# Mutating a minibinder against S-(hydroxymethyl)glutathione synthase

The target was S-(hydroxymethyl)glutathione synthase from Pseudoroseomonas cervicalis.

Target sequence: MLTGGCHCGAIRYRAEGRPSHPTLCHCTDCRRSSGAPVVAWFTVATKGFHLLRGAMRYYESSPGVQRGFCDACGCSLSWGQRDGAEIDIATASLDAPEAVPPQDHTWFGSRLPWMQPGDALPRHARERGKGLAE

Starting binder sequence: GRENLSPRQQRRLLRRLYREFYRQALRAGYSPEMARRKRRQMRRQVDYAYRKYGSTPRQQRIIRRQFRRGAKRFLDNGHDGQMAAALRRALRAQ

In silico complex, binder last:
Amino acid sequence: MLTGGCHCGAIRYRAEGRPSHPTLCHCTDCRRSSGAPVVAWFTVATKGFHLLRGAMRYYESSPGVQRGFCDACGCSLSWGQRDGAEIDIATASLDAPEAVPPQDHTWFGSRLPWMQPGDALPRHARERGKGLAE
Amino acid sequence: GRENLSPRQQRRLLRRLYREFYRQALRAGYSPEMARRKRRQMRRQVDYAYRKYGSTPRQQRIIRRQFRRGAKRFLDNGHDGQMAAALRRALRAQ
Repeated sequence: MLTGGCHCGAIRYRAEGRPSHPTLCHCTDCRRSSGAPVVAWFTVATKGFHLLRGAMRYYESSPGVQRGFCDACGCSLSWGQRDGAEIDIATASLDAPEAVPPQDHTWFGSRLPWMQPGDALPRHARERGKGLAE
Repeated sequence: GRENLSPRQQRRLLRRLYREFYRQALRAGYSPEMARRKRRQMRRQVDYAYRKYGSTPRQQRIIRRQFRRGAKRFLDNGHDGQMAAALRRALRAQ
């Protein structure tokens, strides 16, 4: 069981079930949405995600795609399909983010050139899978 | 374009859009499995856009055009394609 929330405490959550697909995403959408050069995400089933306090405000970044955030402090918290079976949660919003380390880099082909990771994790040029790697 | 396309004609135009996108994904270096996954992602977004923004044949044509124009960005630089703002702008200009 994992817990977390936004910067100001207005939103608190619990994430149950096995987290999957932890990644460092370098894509331009994630960078522009968060204002960060890279965003760490992990995935849980939507039915395992529970708000304990507050409610997320959602930005529709593409049709049927929503990015959840705290409208009091601006903290970016989630990404997913509206009514989707899975939800991605910002790893850095966990109370103990070290419990869910990323297992790869996704969209590495969109990486900012001054972001040079020092790890040996797999680097996928685009999304995870049989796509190109650097 | 045609204003009052039948449901069968609309499905045919969408199949062409998704086929063209799939081929574009392959040319961009996606494996067939990944290209099929991206096509499903685009289809979900187009279906949603039709429901939310596409009550007329003209609006549906605009939606198809915007997804065709945004296909490279969807494949190369974006996790979700950033299509909502582009669609809102294109639909307001009509």

All complexes were modelled, so the structures and binding outcomes are predictions rather than measurements.

## The binder's loops and their flanking helices

When binding to the target was assessed for the Ser31Tyr mutant, it was predicted to be far weaker than for the starting binder, which served as the template. The binder's Ser31, in a loop, had no steady target contact, and the mutant could not be placed reliably. The ring may have been too bulky, but the contacts offered no explanation.

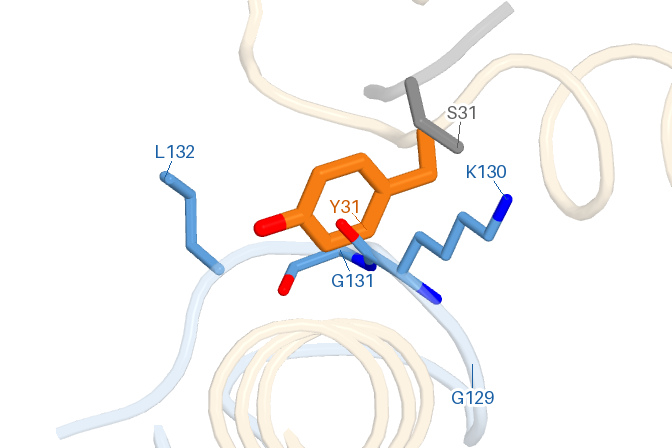
Ser31Tyr laid onto the template's pose near target Gly129 to Leu132, with the old side chain gray, the new one orange and target residues blue. Dashes in these pictures mark polar contacts in a single prediction; some don't hold up in repeat predictions, and the text doesn't count them.

Per the model, His79Tyr probably lowered affinity. In another binder loop, His79 had packed against target Cys27 and Trp79, while its backbone hydrogen-bonded to target Asp29. Tyrosine kept only the tryptophan contact, and nearby backbone hydrogen bonds also disappeared, suggesting that the larger ring unseated the loop.

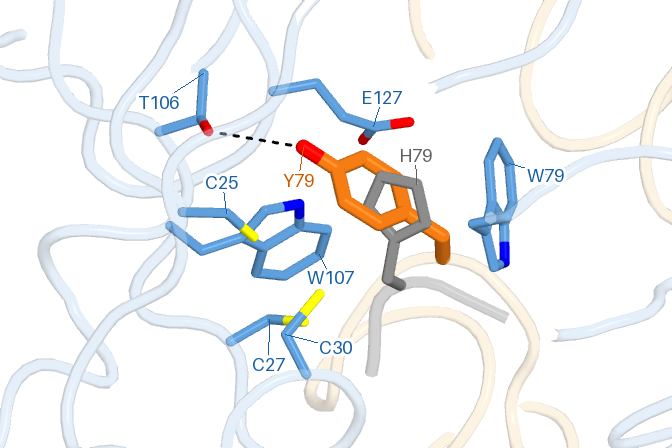
His79Tyr with target Cys25, Cys27, Cys30 and Trp79.

With Asp80Glu, the binder was expected to grip the target about as well as before. Both acids, at this loop position, formed a salt bridge with target Arg67 and hydrogen bonds with target Ser61 and Trp79. The extra methylene seemed tolerable despite some lost backbone bonds, and the template was unchanged.

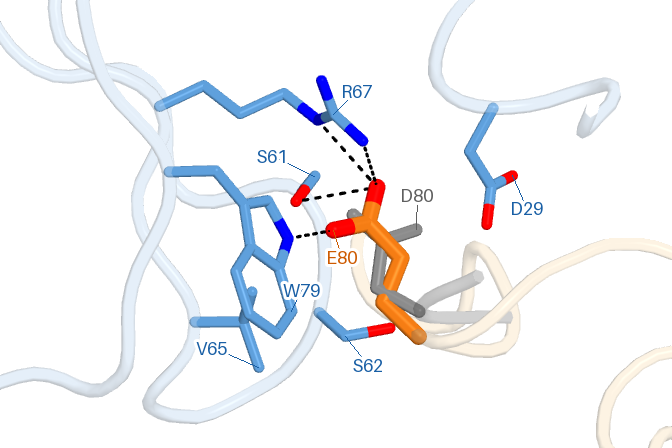
Asp80Glu with target Asp29, Ser61, Arg67 and Trp79.

The Ala28Glu mutant was predicted to bind more strongly than the template. Ala28, in the binder's first helix, had met target Arg126 through a backbone hydrogen bond, whereas glutamate formed a salt bridge with it. The charge pairing apparently outweighed the backbone bonds lost at binder Leu75 and Asn77. This mutant became the template.

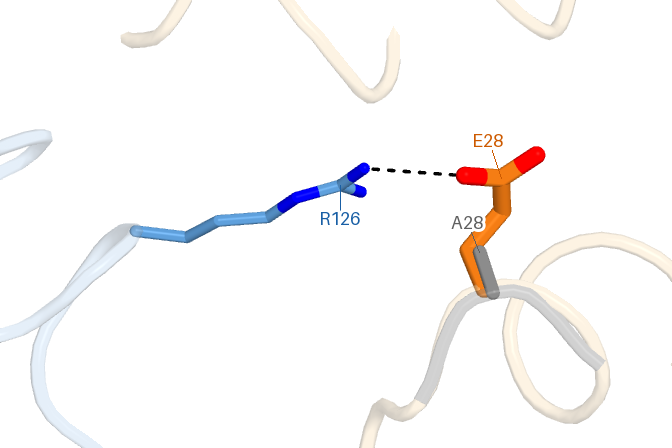
Ala28Glu with target Arg126.

Ala84Gly probably reduced affinity, according to the model. In the binder's fourth helix, Ala84 had rested against target Glu60 and Ser62. Glycine retained the backbone hydrogen bond to target Ser61 but lost that packing, and neighboring Met83 lost its own bond to Ser61. The methyl group likely both filled space and steadied the helix.

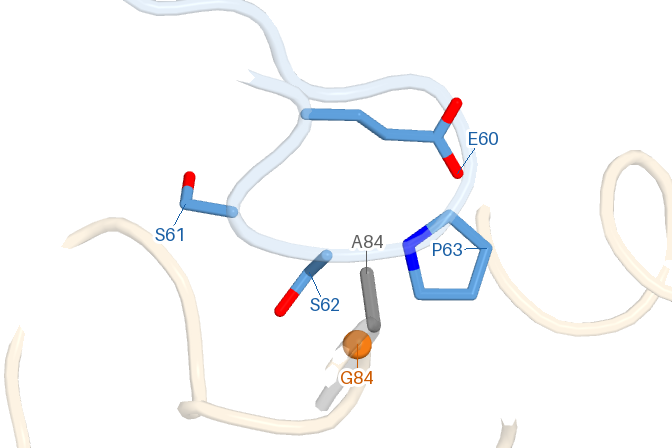
Ala84Gly with target Glu60 to Pro63.

With Asp76His, the binder's predicted grip was worse. Asp76, in its third helix, had made a salt bridge with target Arg126, and histidine offered only a hydrogen bond. The arginine again appeared to prefer a negatively charged partner.

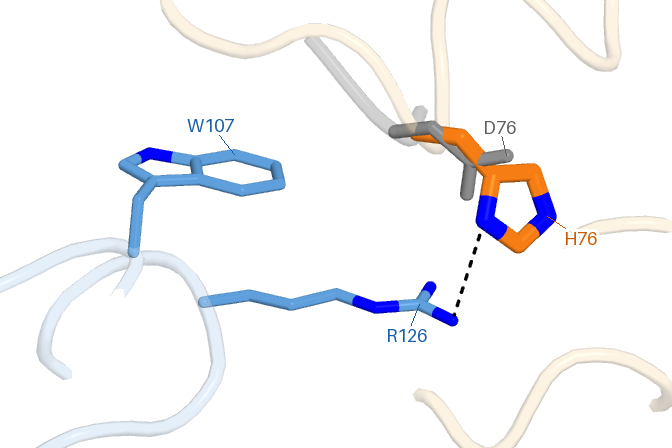
Asp76His with target Trp107 and Arg126.

## The edges of the interface

Binding of the Glu33Arg mutant was computed to be far weaker than that of the template. Glu33, in the binder's second helix, only grazed target Lys130, and arginine found no lasting partner. Reversing the charge near a lysine may have introduced repulsion, though so faint a contact hardly explained the size of the loss.

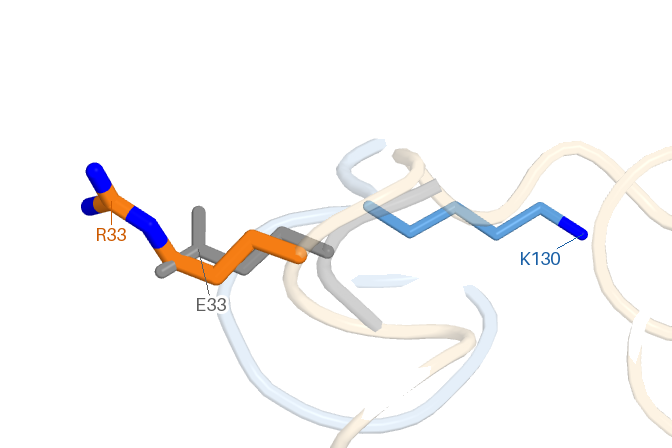
Glu33Arg with target Lys130.

The model indicated that Glu33Leu probably lowered affinity too, though less severely. Leucine likewise made no steady target contact. Because a neutral residue also fell short, the binder's glutamate seemed useful in itself, perhaps through longer-range attraction or by stabilizing its helix.

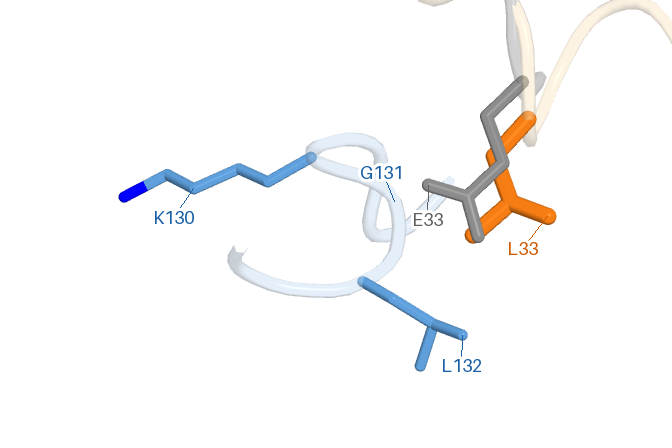
Glu33Leu with target Lys130, Gly131 and Leu132.

With Gly78Ala, the binder was predicted to grip far worse. Its loop residue Gly78 had lightly brushed target Cys27 and Trp107, and alanine packed against both. However, binder Lys38 lost its salt bridge to target Glu127, and binder His79 and Asp80 lost some packing. The methyl may have displaced the loop, or the backbone may have needed a conformation accessible mainly to glycine.

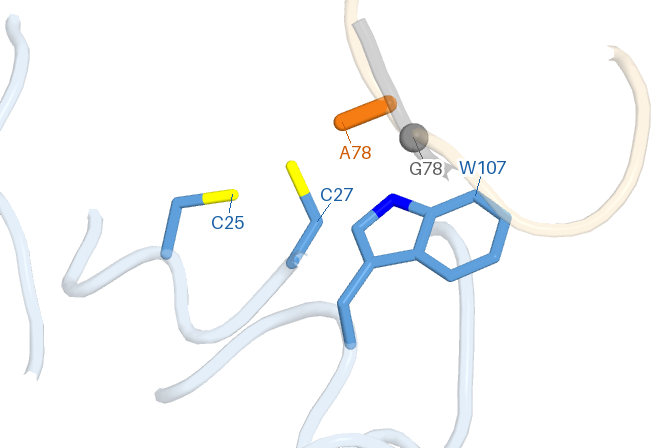
Gly78Ala with target Cys25, Cys27 and Trp107.

When the Tyr53Thr mutant was assessed, predicted binding fell far below the template's. Tyr53, in the binder's second helix, had hydrogen-bonded to target Glu60, and the mutant yielded no dependable binding arrangement. Threonine also has a hydroxyl, but it was probably too short to reach, and its branched side chain suits helices poorly.

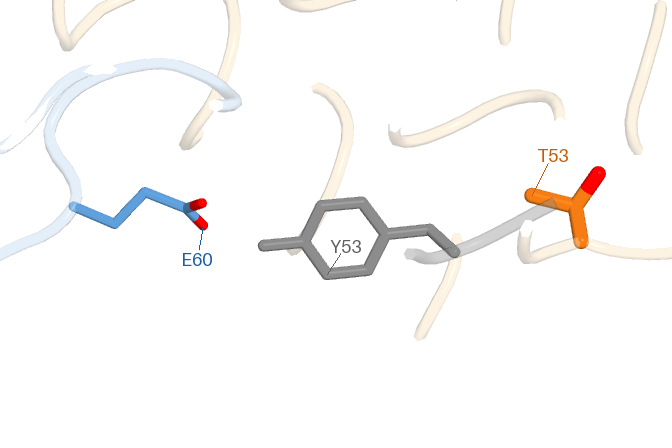
Tyr53Thr laid onto the template's pose, with target Glu60.

Per the model, Tyr30Asp probably caused a large drop in affinity. The binder's loop residue Tyr30 had lain against target Arg126, and with aspartate the complex could not be modelled confidently. Although acids suited this arginine at binder positions 28 and 76, position 30 seemed to need the broad surface of a ring.

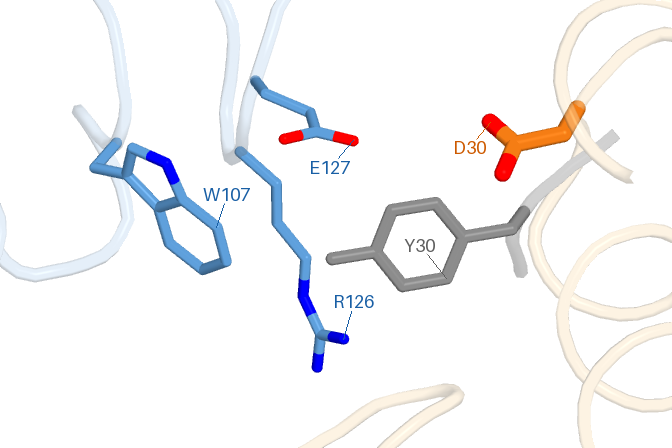
Tyr30Asp laid onto the template's pose, with target Trp107, Arg126 and Glu127.

With Lys38Ala, the expected grip was far worse. Lys38, in the binder's second helix, had both packed against target Glu127 and formed a salt bridge with it. Alanine made no steady contact, suggesting that the lysine's reach and charge anchored this side of the interface.

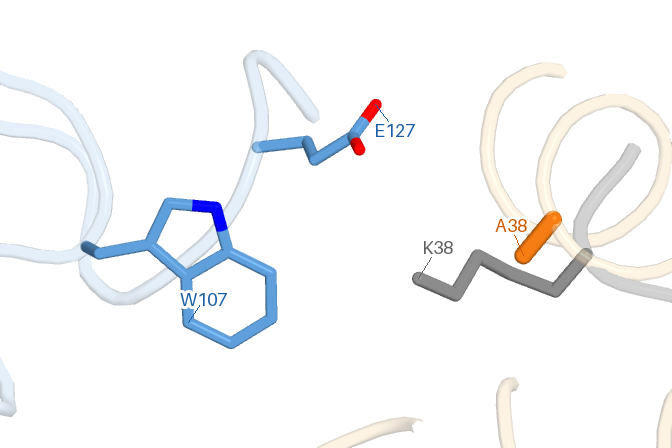
Lys38Ala with target Trp107 and Glu127.

The Glu33Trp mutant was predicted to bind far more weakly than the template. Tryptophan merely skimmed target Gly129, in place of glutamate's faint contact with target Lys130. Basic, aliphatic and aromatic replacements had thus all fared worse than the acid, for reasons the direct contacts left unclear.

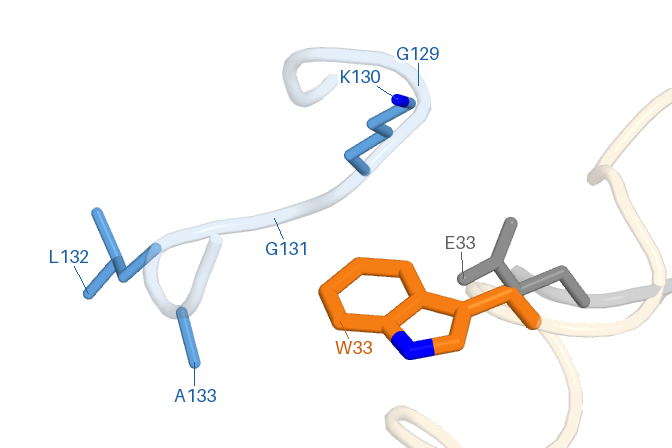
Glu33Trp with target Gly129 to Ala133.

## Around target Asp29, Ser62 and Trp79

In the model, Gln82Asn probably lowered affinity. The binder's loop residue Gln82 had packed against and hydrogen-bonded to target Asp29. The shorter asparagine kept only a backbone hydrogen bond to target Ser62, and binder Asp80 and Ala84 also lost some packing. On this template, glutamine's extra reach appeared useful.

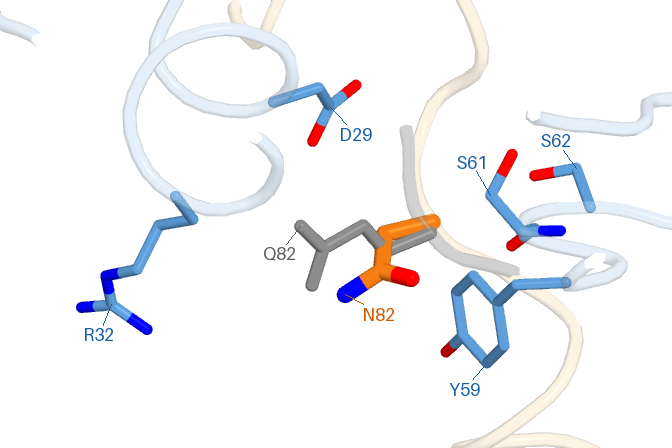
Gln82Asn with target Asp29, Ser61 and Ser62.

With Gln45Thr, the binder's computed grip was far worse. From the second helix, Gln45 had packed against target Pro63 and Val65, but threonine reached only the proline. Binder Phe67 also lost contact with that proline, so the short, branched residue may have disturbed the surrounding packing.

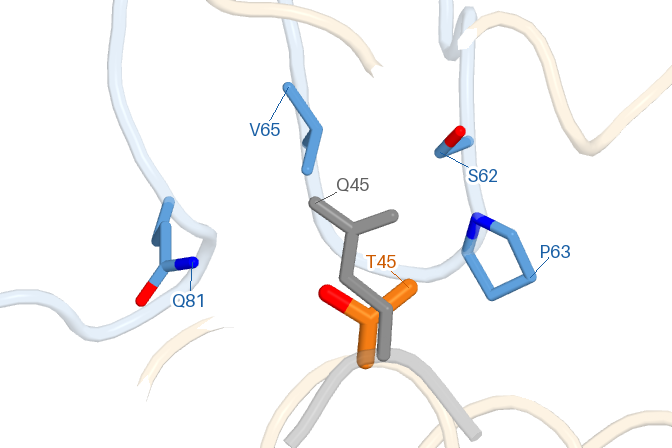
Gln45Thr with target Ser62, Pro63 and Val65.

Assessed for target binding, the His79Arg mutant was predicted to be stronger than the template. In this template, the binder's His79 had packed against target Cys25, Cys30 and Trp79. Arginine lay against target Cys27, Cys30, Trp41 and Trp79 and formed a salt bridge with target Asp88. Unlike tyrosine, it combined a flexible chain with a positive tip, which apparently outweighed its proximity to target Arg67. The template now carried Ala28Glu+His79Arg.

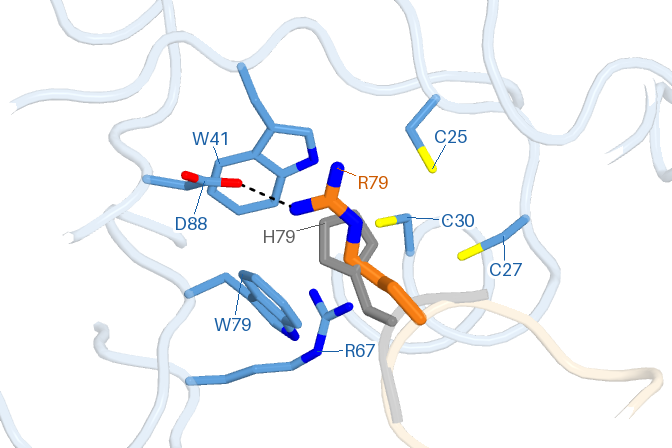
His79Arg with target Cys30, Trp41, Arg67, Trp79 and Asp88.

Made on this template, Gln82Asn probably boosted affinity, per the model. Asparagine again gave up the contacts with target Asp29. Here, however, its backbone hydrogen bond to target Ser62 was a gain, since glutamine had lacked that bond in the Arg79 background. The reversal suggested that Arg79 had altered how the binder's loop sat. Asn82 was carried forward in the template.

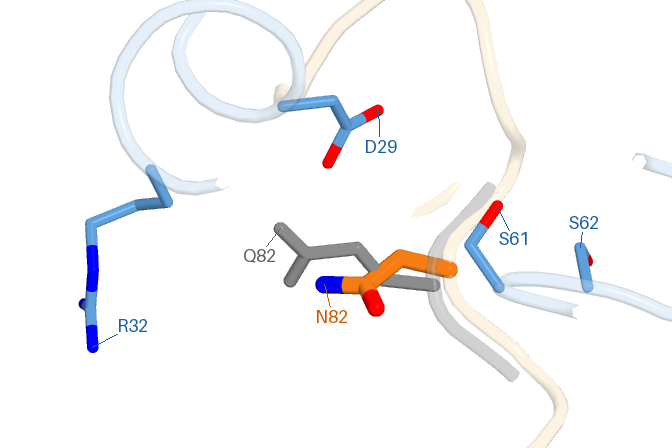
Gln82Asn on the Arg79 template, with target Asp29, Ser61 and Ser62.

With Gln45Met, the binder was predicted to grip worse. Its Gln45 now hydrogen-bonded to target Ser62 and packed against target Pro63. Methionine touched target Ser62 and Val65 but lost both original interactions, and binder Leu87 also left the proline. Taken with threonine, this suggested that both length and a polar tip mattered.

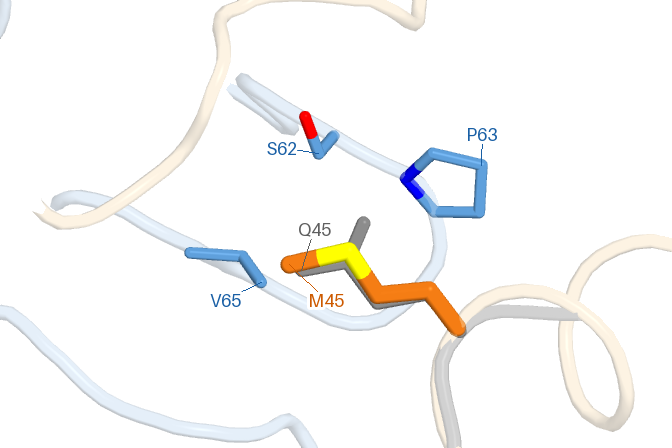
Gln45Met with target Ser62, Pro63 and Val65.

The Asp80Met mutant was computed to bind about as strongly as the template. Methionine gave up aspartate's salt bridge to target Arg67 and hydrogen bonds to target Ser61 and Trp79, but packed against target Val65, Trp79 and Gln81. It also removed a negative charge from beside target Asp29, and binder Arg88 gained a salt bridge to target Glu60. Gains and losses seemed to cancel, and Asp80 was retained.

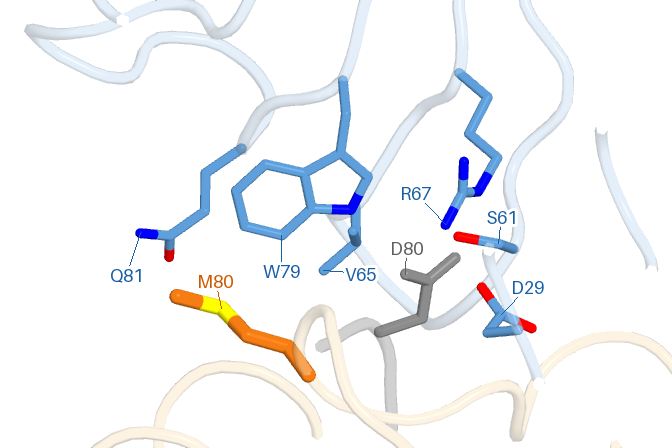
Asp80Met with target Asp29, Val65, Arg67, Trp79 and Gln81.

## What the target asks of a binder

The best design was Ala28Glu+His79Arg+Gln82Asn, which had a confidently modelled interface and was predicted to bind far more strongly than the starting binder.

Final binder sequence: GRENLSPRQQRRLLRRLYREFYRQALREGYSPEMARRKRRQMRRQVDYAYRKYGSTPRQQRIIRRQFRRGAKRFLDNGRDGNMAAALRRALRAQ

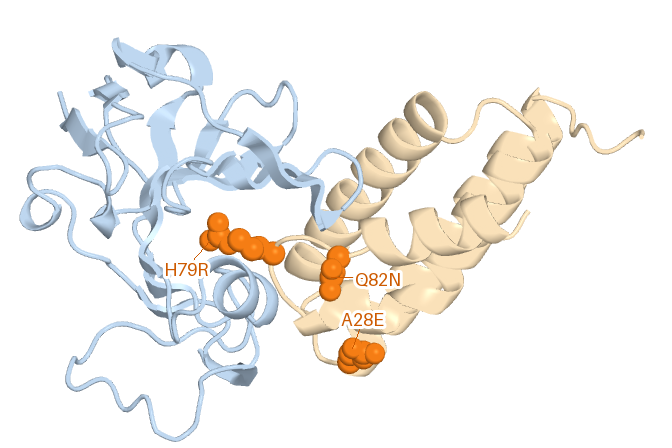
The final complex, with the target pale blue, the binder pale orange and the mutated side chains as orange spheres.

Around target Arg126, the predictions favored acids at binder positions 28 and 76 and tyrosine at 30, although the final model showed only a backbone hydrogen bond for Glu28. Target Glu127 called for the long, positive side chain of binder Lys38.

Around target Glu60 to Pro63, they favored binder Tyr53 for its hydrogen bond, Gln45 for its long polar side chain and Ala84 for close packing. Binder Tyr48, Ala49, Phe67 and Leu87 also contacted the proline, and Lys52 paired with the glutamate, but these were never mutated.

In the loop facing target Trp79, the predictions favored glycine at binder position 78 and arginine at 79, reaching target Asp88. Asparagine at 82 was preferred only alongside that arginine. Position 80 was more permissive, accepting glutamate or methionine in the templates tested.

The models argued against shortening the anchoring side chains at binder positions 30, 38, 45 and 53, adding bulk at 31 or 78, and replacing Glu33. Even residues with little direct target contact could matter greatly to predicted binding.